Antibody mutations against a bacterial phosphotyrosine phosphatase domain protein

The target was a bacterial protein containing a phosphotyrosine protein phosphatase I domain. Its site consisted mostly of loops rich in acidic and aromatic side chains, bordered by a helix. The binder was an antibody Fv. All structures and binding outcomes were computed, and none was tested by experiment.

Target sequence: MNSLFICSRNQWRSPTAERVFAVGYGISTRSAGTSKHAKHRISAKDIAWADMIFVMEQKHKQNIKEKFPNQLQHKKVMVLDIPDDYHYMDEELIEILTEAMQPYLP

Starting Fv: VH: QVQLVQSGAEVKKPGASVKVSCKASGYTFTSHFMHWVRQAPGQGLEWMGRINPQYDLTKYAPRLQDRVTMTRDTSTSTVYMELSSLRSEDTAVYYCARGDGGTIGYWGQGTTVTVSS VL: DVVMTQSPLSLPVTLGQPASISCKSSQSLLHYDGITLLNWFQQRPGQSPRRLIYWASERDSGVPDRFSGSGSGTDFTLKISRVEAEDVGVYYCMQSQQYPLTFGQGTRLEIK

Here is the predicted structure of the unmutated complex.
Amino acid sequence: MNSLFICSRNQWRSPTAERVFAVGYGISTRSAGTSKHAKHRISAKDIAWADMIFVMEQKHKQNIKEKFPNQLQHKKVMVLDIPDDYHYMDEELIEILTEAMQPYLP
Amino acid sequence: QVQLVQSGAEVKKPGASVKVSCKASGYTFTSHFMHWVRQAPGQGLEWMGRINPQYDLTKYAPRLQDRVTMTRDTSTSTVYMELSSLRSEDTAVYYCARGDGGTIGYWGQGTTVTVSS
Amino acid sequence: DVVMTQSPLSLPVTLGQPASISCKSSQSLLHYDGITLLNWFQQRPGQSPRRLIYWASERDSGVPDRFSGSGSGTDFTLKISRVEAEDVGVYYCMQSQQYPLTFGQGTRLEIK
């Protein structure tokens, strides 16, 4: 299962999820951001690679559906509801991501 | 537009507790931390702690962790800060402030708490 | 705790002239991915603080372009290219890299 994690700037939340779930779960991970200033701005190639897409907030889901309507036709987009105030690899962030991802992990 | 409206001024005696409220509007309440910062008269700013309102998770300043409690009510979009065992040095203006970008962003109007005997 | 040290603590400035405020942290604020979690706030007399700068150099929405932030590691500067009467107040730096969040002592800017 190819899992794509998306937040705004691809600095903290989505790179943390990418790293945390990269090993030990039998899934492949990537991360991207919706902002033009993101470390890795989301592309159509990222969407094509993904089997499931996990966004941190509802606004990210709306953003990618507006930008990539055709590419998302057969993709599941899940909203994790993770606040925008965590730093990279914050212990609390890791805990809440792990809990939110439980239904989707093999 | 973001608004943070705090409860009114309080006068307390030493040893009492105070609970200040902060009602948020104009954004998704659970998507941002709420911080509390205080400012003693004529002095600088002291961070007291923050709450993640989505998961009810808190971090407190070590100097205050034995006396401070932060809670929230998601149905009213309100955060509360309670400080117990008040001392005269707790006399300050107490601000709530919304988290943004890994830091503090928008600030409430402040609540004056006076502790005197 | 990260200690934040501002200088000067009092800064009288002539209208229209530049002003510069220094902030030094007791440890590096450089984050893993190159984001520097140093922030600047302005508090006008009788008002709540207002964020001016975040991430060392990013100007907040609605902040005039005469305000700029710079620096990295442990040494940071807030500059005002031309001081206006409305700039009177106290300026605070703050680090948000680690708990507890900590502020500098403040710099009082006055028009002389």
């Amino acid at each position: 299962m190819n899992s794509l994690f998306i937040c705004s700037r691809n600095q903290w939340r989505s790179p943390t999820a990418e790293r945390v779930f990269a090993v030990g779960y039998g899934i492949s991970t990537r991360s991207a951001g919706t902002s033009k200033h993101a470390k890795h701005r989301i592309s159509a190639k990222d969407i094509a690679w993904a089997d499931m897409i996990f966004v941190m907030e509802q606004k990210h889901k709306q953003n990618i559906k507006e930008k990539f309507p055709n590419q998302l036709q057969h993709k599941k987009v899940m909203v994790l509801d993770i606040p925008d105030d965590y730093h990279y690899m914050d212990e609390e962030l890791i805990e809440i991501l792990t809990e939110a991802m439980q239904p989707y992990l093999p | 537009q973001v608004q943070l409206v705090q409860s009114g001024a309080e006068v307390k005696k030493p040893g009492a507790s105070v609970k200040v409220s902060c009602k948020a509007s104009g954004y998704t309440f659970t998507s941002h931390f709420m911080h509390w910062v205080r400012q003693a008269p004529g002095q600088g700013l002291e961070w007291m702690g923050r709450i993640n309102p989505q998961y009810d998770l808190t971090k407190y300043a070590p100097r205050l962790q034995d006396r401070v409690t932060m809670t929230r009510d998601t149905s009213t979009s309100t955060v509360y800060m309670e400080l117990s065992s008040l001392r005269s040095e707790d006399t300050a203006v107490y601000y709530c402030a919304r988290g943004d970008g890994g830091t503090i962003g928008y600030w409430g109007q402040g609540t004056t708490v006076t502790v005197s005997s | 705790d990260v200690v934040m040290t501002q200088s000067p603590l009092s800064l009288p400035v002539t209208l229209g002239q530049p002003a510069s405020i220094s902030c030094k942290s007791s440890q590096s604020l450089l984050h893993y991915d190159g984001i520097t979690l140093l922030n600047w706030f302005q508090q006008r007399p009788g008002q709540s603080p207002r964020r001016l700068i975040y991430w060392a150099s990013e100007r907040d929405s609605g902040v005039p372009d005469r305000f700029s932030g710079s620096g990295s590691g442990t040494d940071f500067t807030l500059k005002i290219s031309r001081v206006e009467a409305e700039d009177v107040g106290v300026y605070y730096c703050m680090q948000s890299q680690q708990y507890p969040l900590t502020f500098g002592q403040g710099t009082r800017l006055e028009i002389k």

Binder residues carry the prefix H: for the heavy chain or L: for the light chain, and target residues have no prefix. Numbering runs sequentially along each chain. At the start, the heavy chain faced the stretch from Asp81 to Tyr86 and the helical residues Glu92 and Ile96, while the light chain lay around Trp12, His87 and Tyr88. Each mutant was built on and compared with the working design, the best sequence up to that point.

The H:R50M mutant was predicted to lose affinity for the target. H:Arg50, in CDR-H2, had formed a salt bridge with Glu92, and with methionine there the complex could not be modelled reliably. Methionine is long but uncharged, so loss of the ion pair was the likely cause.

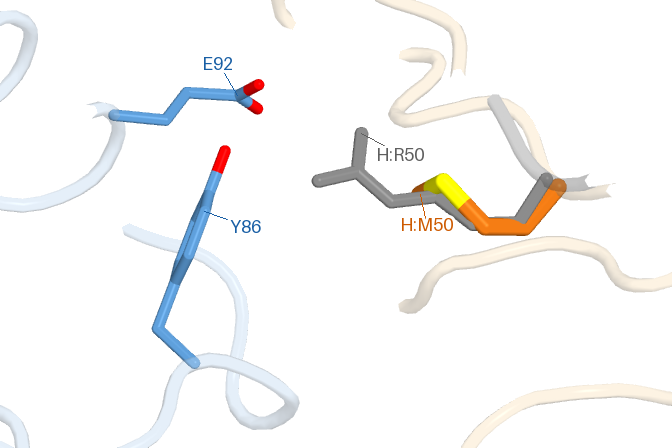
H:R50M beside Tyr86 and Glu92, with the old side chain gray, the new one orange and target residues blue. Throughout, dashed lines are the polar contacts of just the one model drawn; some don't hold up in repeat predictions, and the text doesn't count them.

Where H:G99N was made, predicted affinity slipped. H:Gly99, in CDR-H3, had only grazed Asp85, and the mutant had no dependable binding geometry. The position may have needed glycine's small size or backbone freedom.

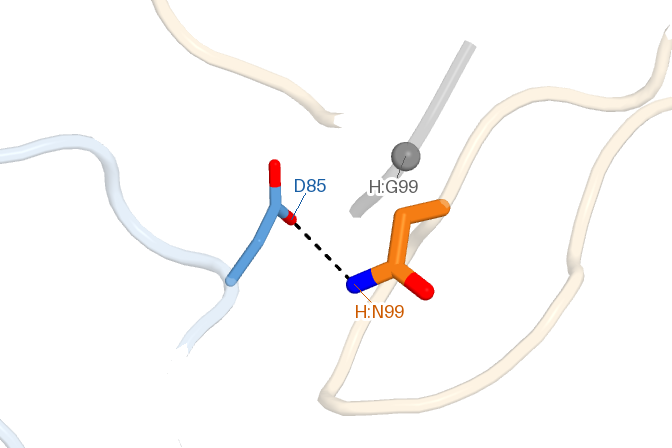
H:G99N shown with Asp85.

For H:F33Y, binding was expected to decrease relative to the working design. H:Phe33, in CDR-H1, had rested against Asp85 and Tyr86 while its backbone hydrogen-bonded to Asp85. The mutant's placement was uncertain. Tyrosine adds only a hydroxyl, suggesting that the ring tip had little room or no suitable polar partner.

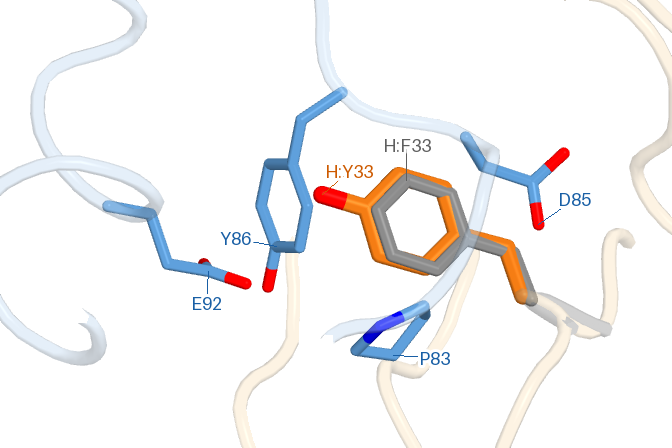
H:F33Y laid onto the earlier design's pose, with Pro83, Asp85, Tyr86 and Glu92.

Computed against the working design, L:D33Y was strongly positive for binding. In CDR-L1, the aspartate had merely brushed Gln11, Trp12 and Lys39, whereas tyrosine lay against Pro15, Lys39 and Tyr88. Its ring probably covered nonpolar surface that a short carboxylate left exposed. The mutation was carried forward.

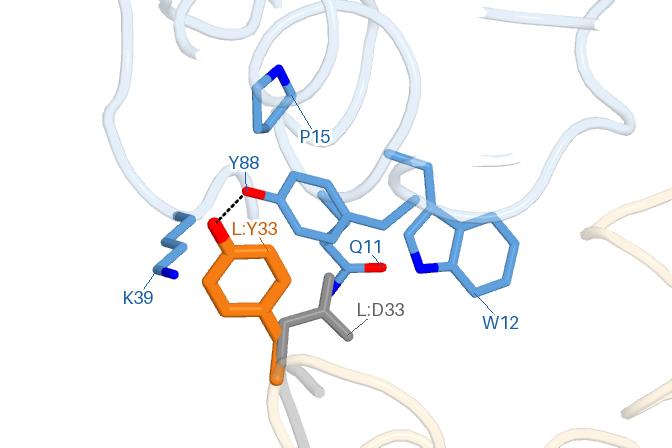
L:D33Y among Gln11, Trp12, Pro15, Lys39 and Tyr88.

When the binder carried H:N52Q, its modelled affinity rose. H:Asn52, in CDR-H2, had hydrogen-bonded to Tyr86, and glutamine packed against both Pro83 and Tyr86. New hydrogen bonds joined H:His32 to Asp85 and H:Gln54 to the Asp81 backbone, while H:Tyr55 exchanged a bond to the Leu80 backbone for contact with Pro83. The extra methylene apparently let the neighbouring loops settle more closely. This mutant became the working design.

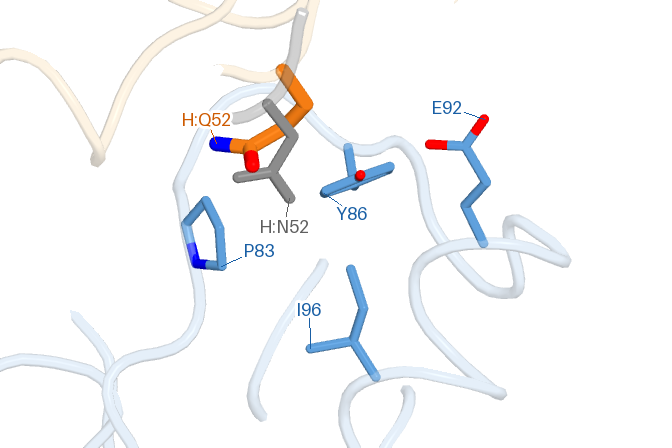
H:N52Q with Pro83, Tyr86, Glu92 and Ile96.

With H:G99H, the binder was predicted to bind far less avidly. Glycine's glancing contact with Asp85 gave way to a complex too uncertain to interpret. Histidine is bulkier than asparagine and fared worse, consistent with a shortage of space.

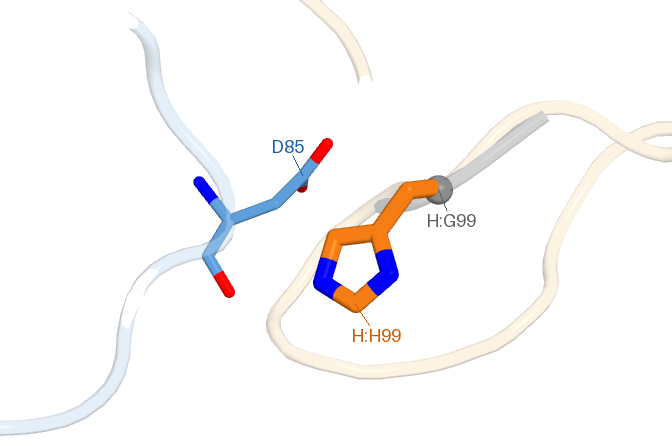
H:G99H laid onto the earlier design's pose, with Asp85.

The double mutant H:G102P with L:Y33D was predicted to gain affinity. In CDR-H3, proline replaced glycine's backbone hydrogen bond to His87 with packing against Trp12 and His87. L:Tyr33 had touched Gln11, Pro15, Lys39 and Tyr88, of which the restored aspartate kept only Tyr88. A backbone hydrogen bond to Asp85 passed from H:Asp100 to H:Gly101, and L:Ile35 left Trp12. Proline may have stiffened the loop against the aromatic rings, but the effects of the two mutations were not separated. Both were retained.

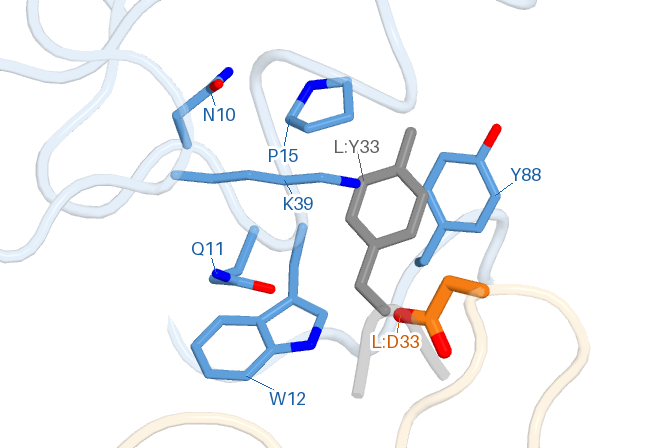
L:Y33D with Gln11, Trp12, Pro15, Lys39 and Tyr88.

Where H:F33G was made, computed affinity dropped sharply. The ring that had covered Asp85 and Tyr86 was gone, and no convincing complex emerged. Glycine could in principle keep the backbone hydrogen bond, so the side chain itself seemed important.

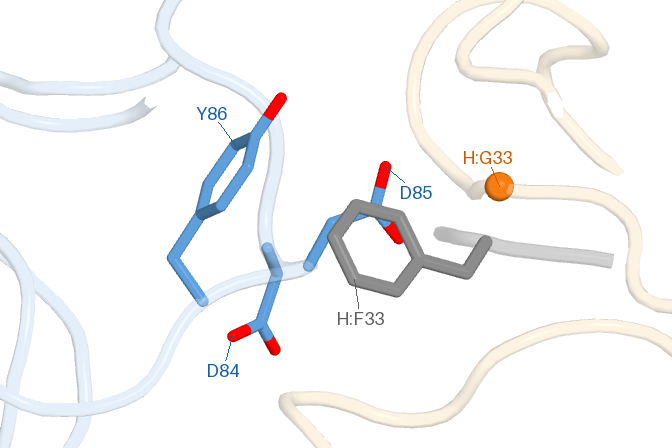
H:F33G beside Asp84, Asp85 and Tyr86.

For L:D33L combined with L:I35F, binding was expected to decrease. Leucine added Gln11 and Pro15 to the aspartate's contact with Tyr88. Phenylalanine, also in CDR-L1, pressed against Gln11 and Trp12 where isoleucine had scarcely reached Gln11. These broader contacts did not explain the loss, and neither mutation could be singled out.

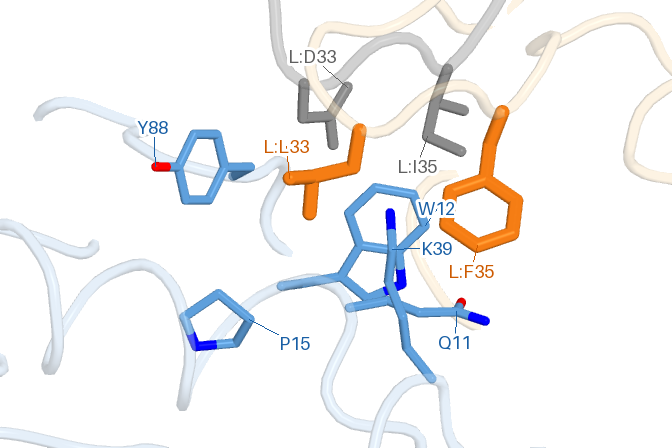
L:D33L and L:I35F with Gln11, Trp12, Pro15, Lys39 and Tyr88.

Computed against the working design, H:G99Y with L:S96T was strongly negative for binding. The glycine had lightly touched Asp85, and the CDR-L3 serine His87, but the mutant could not be placed with confidence. Crowding at H:99 would fit the earlier substitutions there, although the threonine may also have contributed.

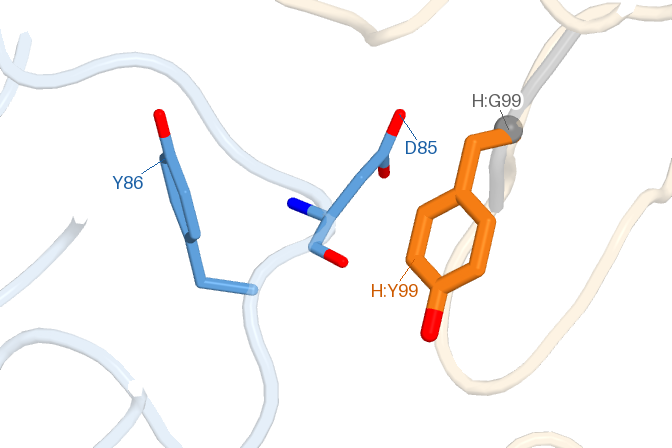
H:G99Y laid onto the earlier design's pose, with Asp85 and Tyr86.

When the binder carried H:F33L and L:L37V, its predicted affinity fell steeply. The pair removed the ring beside Asp85 and Tyr86 and shortened a CDR-L1 side chain that had just reached His87. No reliable pose remained. Branched leucine may have been a poor substitute for a flat ring, but neither mutation was tested alone.

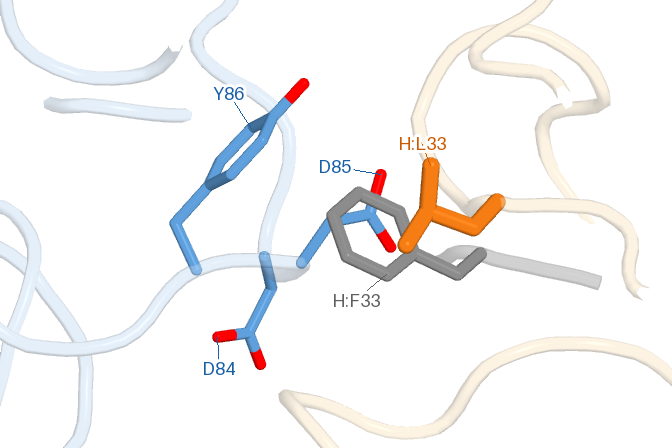
H:F33L beside Asp84, Asp85 and Tyr86.

With L:H31Q, the binder was expected to bind more avidly. The CDR-L1 histidine had leaned on His87, whereas glutamine only skimmed Trp12, His87 and Tyr88. The contacts gave no clear reason for the gain, though a flexible amide may have fitted more easily among the rings. The mutation joined the working design.

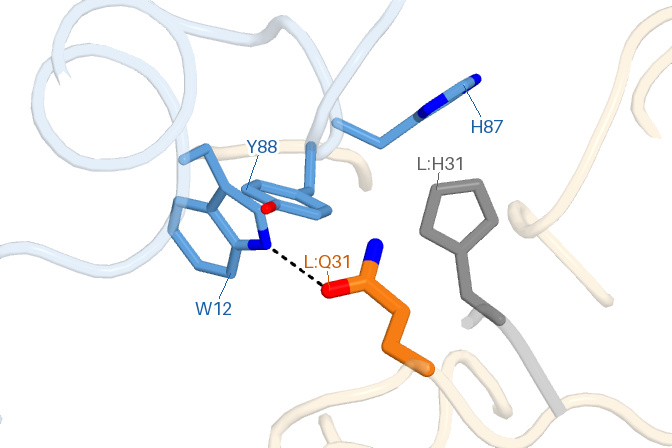
L:H31Q with Trp12, His87 and Tyr88.

The H:D100H mutant was predicted to lose affinity. Both residues made only marginal contact with Asp85, and in the mutant L:Ile35 no longer rested on Gln11. Removing a negative charge near an acidic loop might have seemed helpful, but the aspartate perhaps supported the shape of CDR-H3.

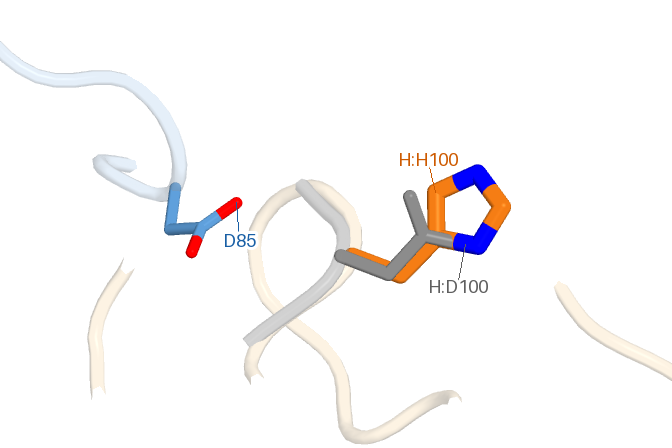
H:D100H shown with Asp85.

Where H:Y55E was made, modelled affinity declined. The CDR-H2 tyrosine had hydrogen-bonded to the Asp81 backbone and packed against Pro83 and Ile96, while glutamate held no lasting contact. New bonds from H:Gln54 to the Asp81 backbone and from the L:Ser96 backbone to His87 did not compensate. A carboxylate probably suited neither the nonpolar patch nor its acidic surroundings.

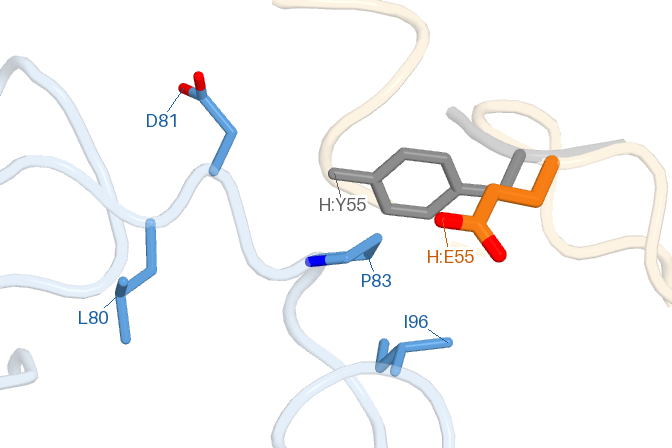
H:Y55E with Leu80, Asp81, Pro83 and Ile96.

For H:G101I, binding was expected to decrease greatly. The backbone of H:Gly101 had bonded to Asp85, but the mutant adopted a different pose, with isoleucine against Tyr104, Leu105 and Pro106 at the target's C terminus. A beta-branched residue was presumably hard to accommodate in the original arrangement of CDR-H3.

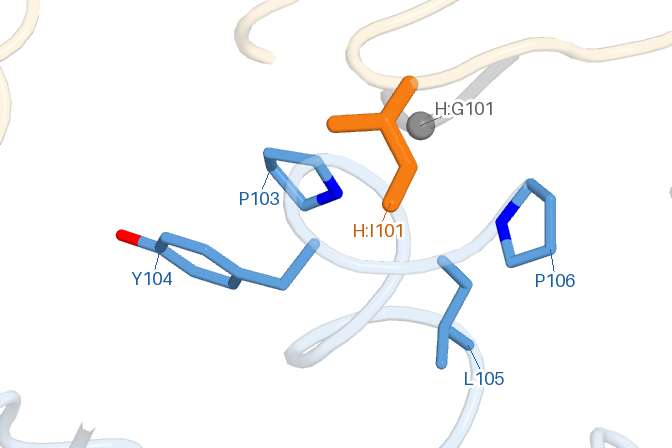
H:G101I with the old binder laid onto the new pose, beside Pro103, Tyr104, Leu105 and Pro106.

Computed against the working design, H:S31W was strongly negative for binding. In CDR-H1, tryptophan kept serine's main-chain hydrogen bond with Asp84 but replaced its bond to Glu57 with packing against Glu57 and Asp81. H:Gln52 also lost a hydrogen bond to Tyr86. The large ring probably shielded carboxylates from water without satisfying them.

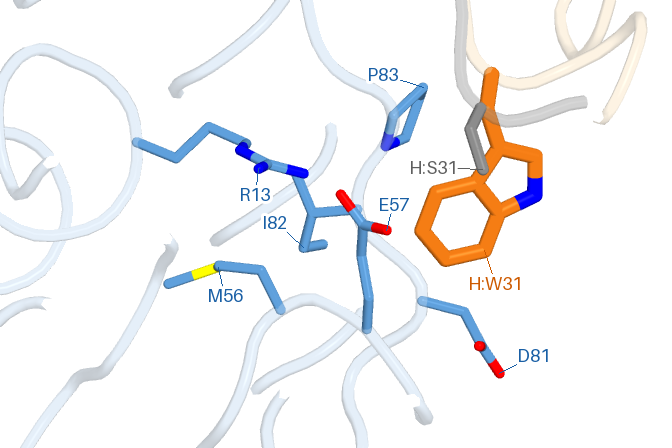
H:S31W with Arg13, Met56, Glu57, Asp81, Ile82 and Pro83.

When the binder carried H:G101H, its predicted affinity fell. Histidine preserved the backbone bond to Asp85 and added contact with Trp12, so the contacts alone did not account for the loss. As with isoleucine, a side chain here may have strained the loop.

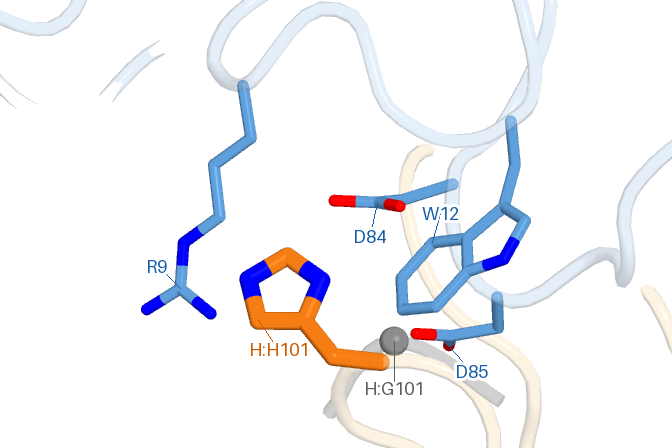
H:G101H with Arg9, Trp12, Asp84 and Asp85.

The best design overall carried H:N52Q, H:G102P and L:H31Q, with L:33 back at its original aspartate. It was predicted to bind far better than the starting Fv, and its interface was modelled with confidence.

Final Fv: VH: QVQLVQSGAEVKKPGASVKVSCKASGYTFTSHFMHWVRQAPGQGLEWMGRIQPQYDLTKYAPRLQDRVTMTRDTSTSTVYMELSSLRSEDTAVYYCARGDGPTIGYWGQGTTVTVSS VL: DVVMTQSPLSLPVTLGQPASISCKSSQSLLQYDGITLLNWFQQRPGQSPRRLIYWASERDSGVPDRFSGSGSGTDFTLKISRVEAEDVGVYYCMQSQQYPLTFGQGTRLEIK

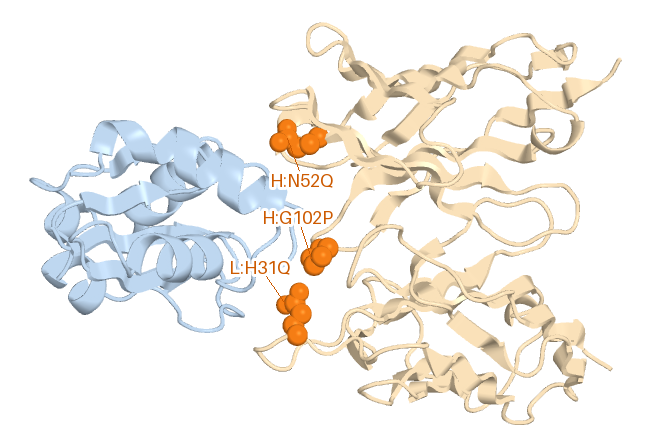
The final complex, with the target pale blue, the binder pale orange and side chains that differ from the start as orange spheres.

The predictions favored a binder that met this target's acidic groups with hydrogen bonds or positive charge: a small hydroxyl at H:31 for Glu57, arginine at H:50 for Glu92, and backbone bonds from H:31, H:33 and H:101 to Asp84 and Asp85. For packing, they favored phenylalanine at H:33 against Asp85 and Tyr86, glutamine at H:52 beside Pro83 and Tyr86, and tyrosine at H:55 over Pro83 and Ile96. Near Trp12 and His87, they preferred glutamine to histidine at L:31, and proline at H:102 belonged to a favorable pair. Tyrosine at L:33 helped when introduced alone, although the best design did without it.

The predictions disfavored replacing the glycines at H:99 and H:101, altering the ring at H:33, removing the charge at H:50, and placing tryptophan at H:31, glutamate at H:55 or histidine at H:100. Extra contact was no guarantee of better predicted binding, as the paired hydrophobic mutations at L:33 and L:35 showed.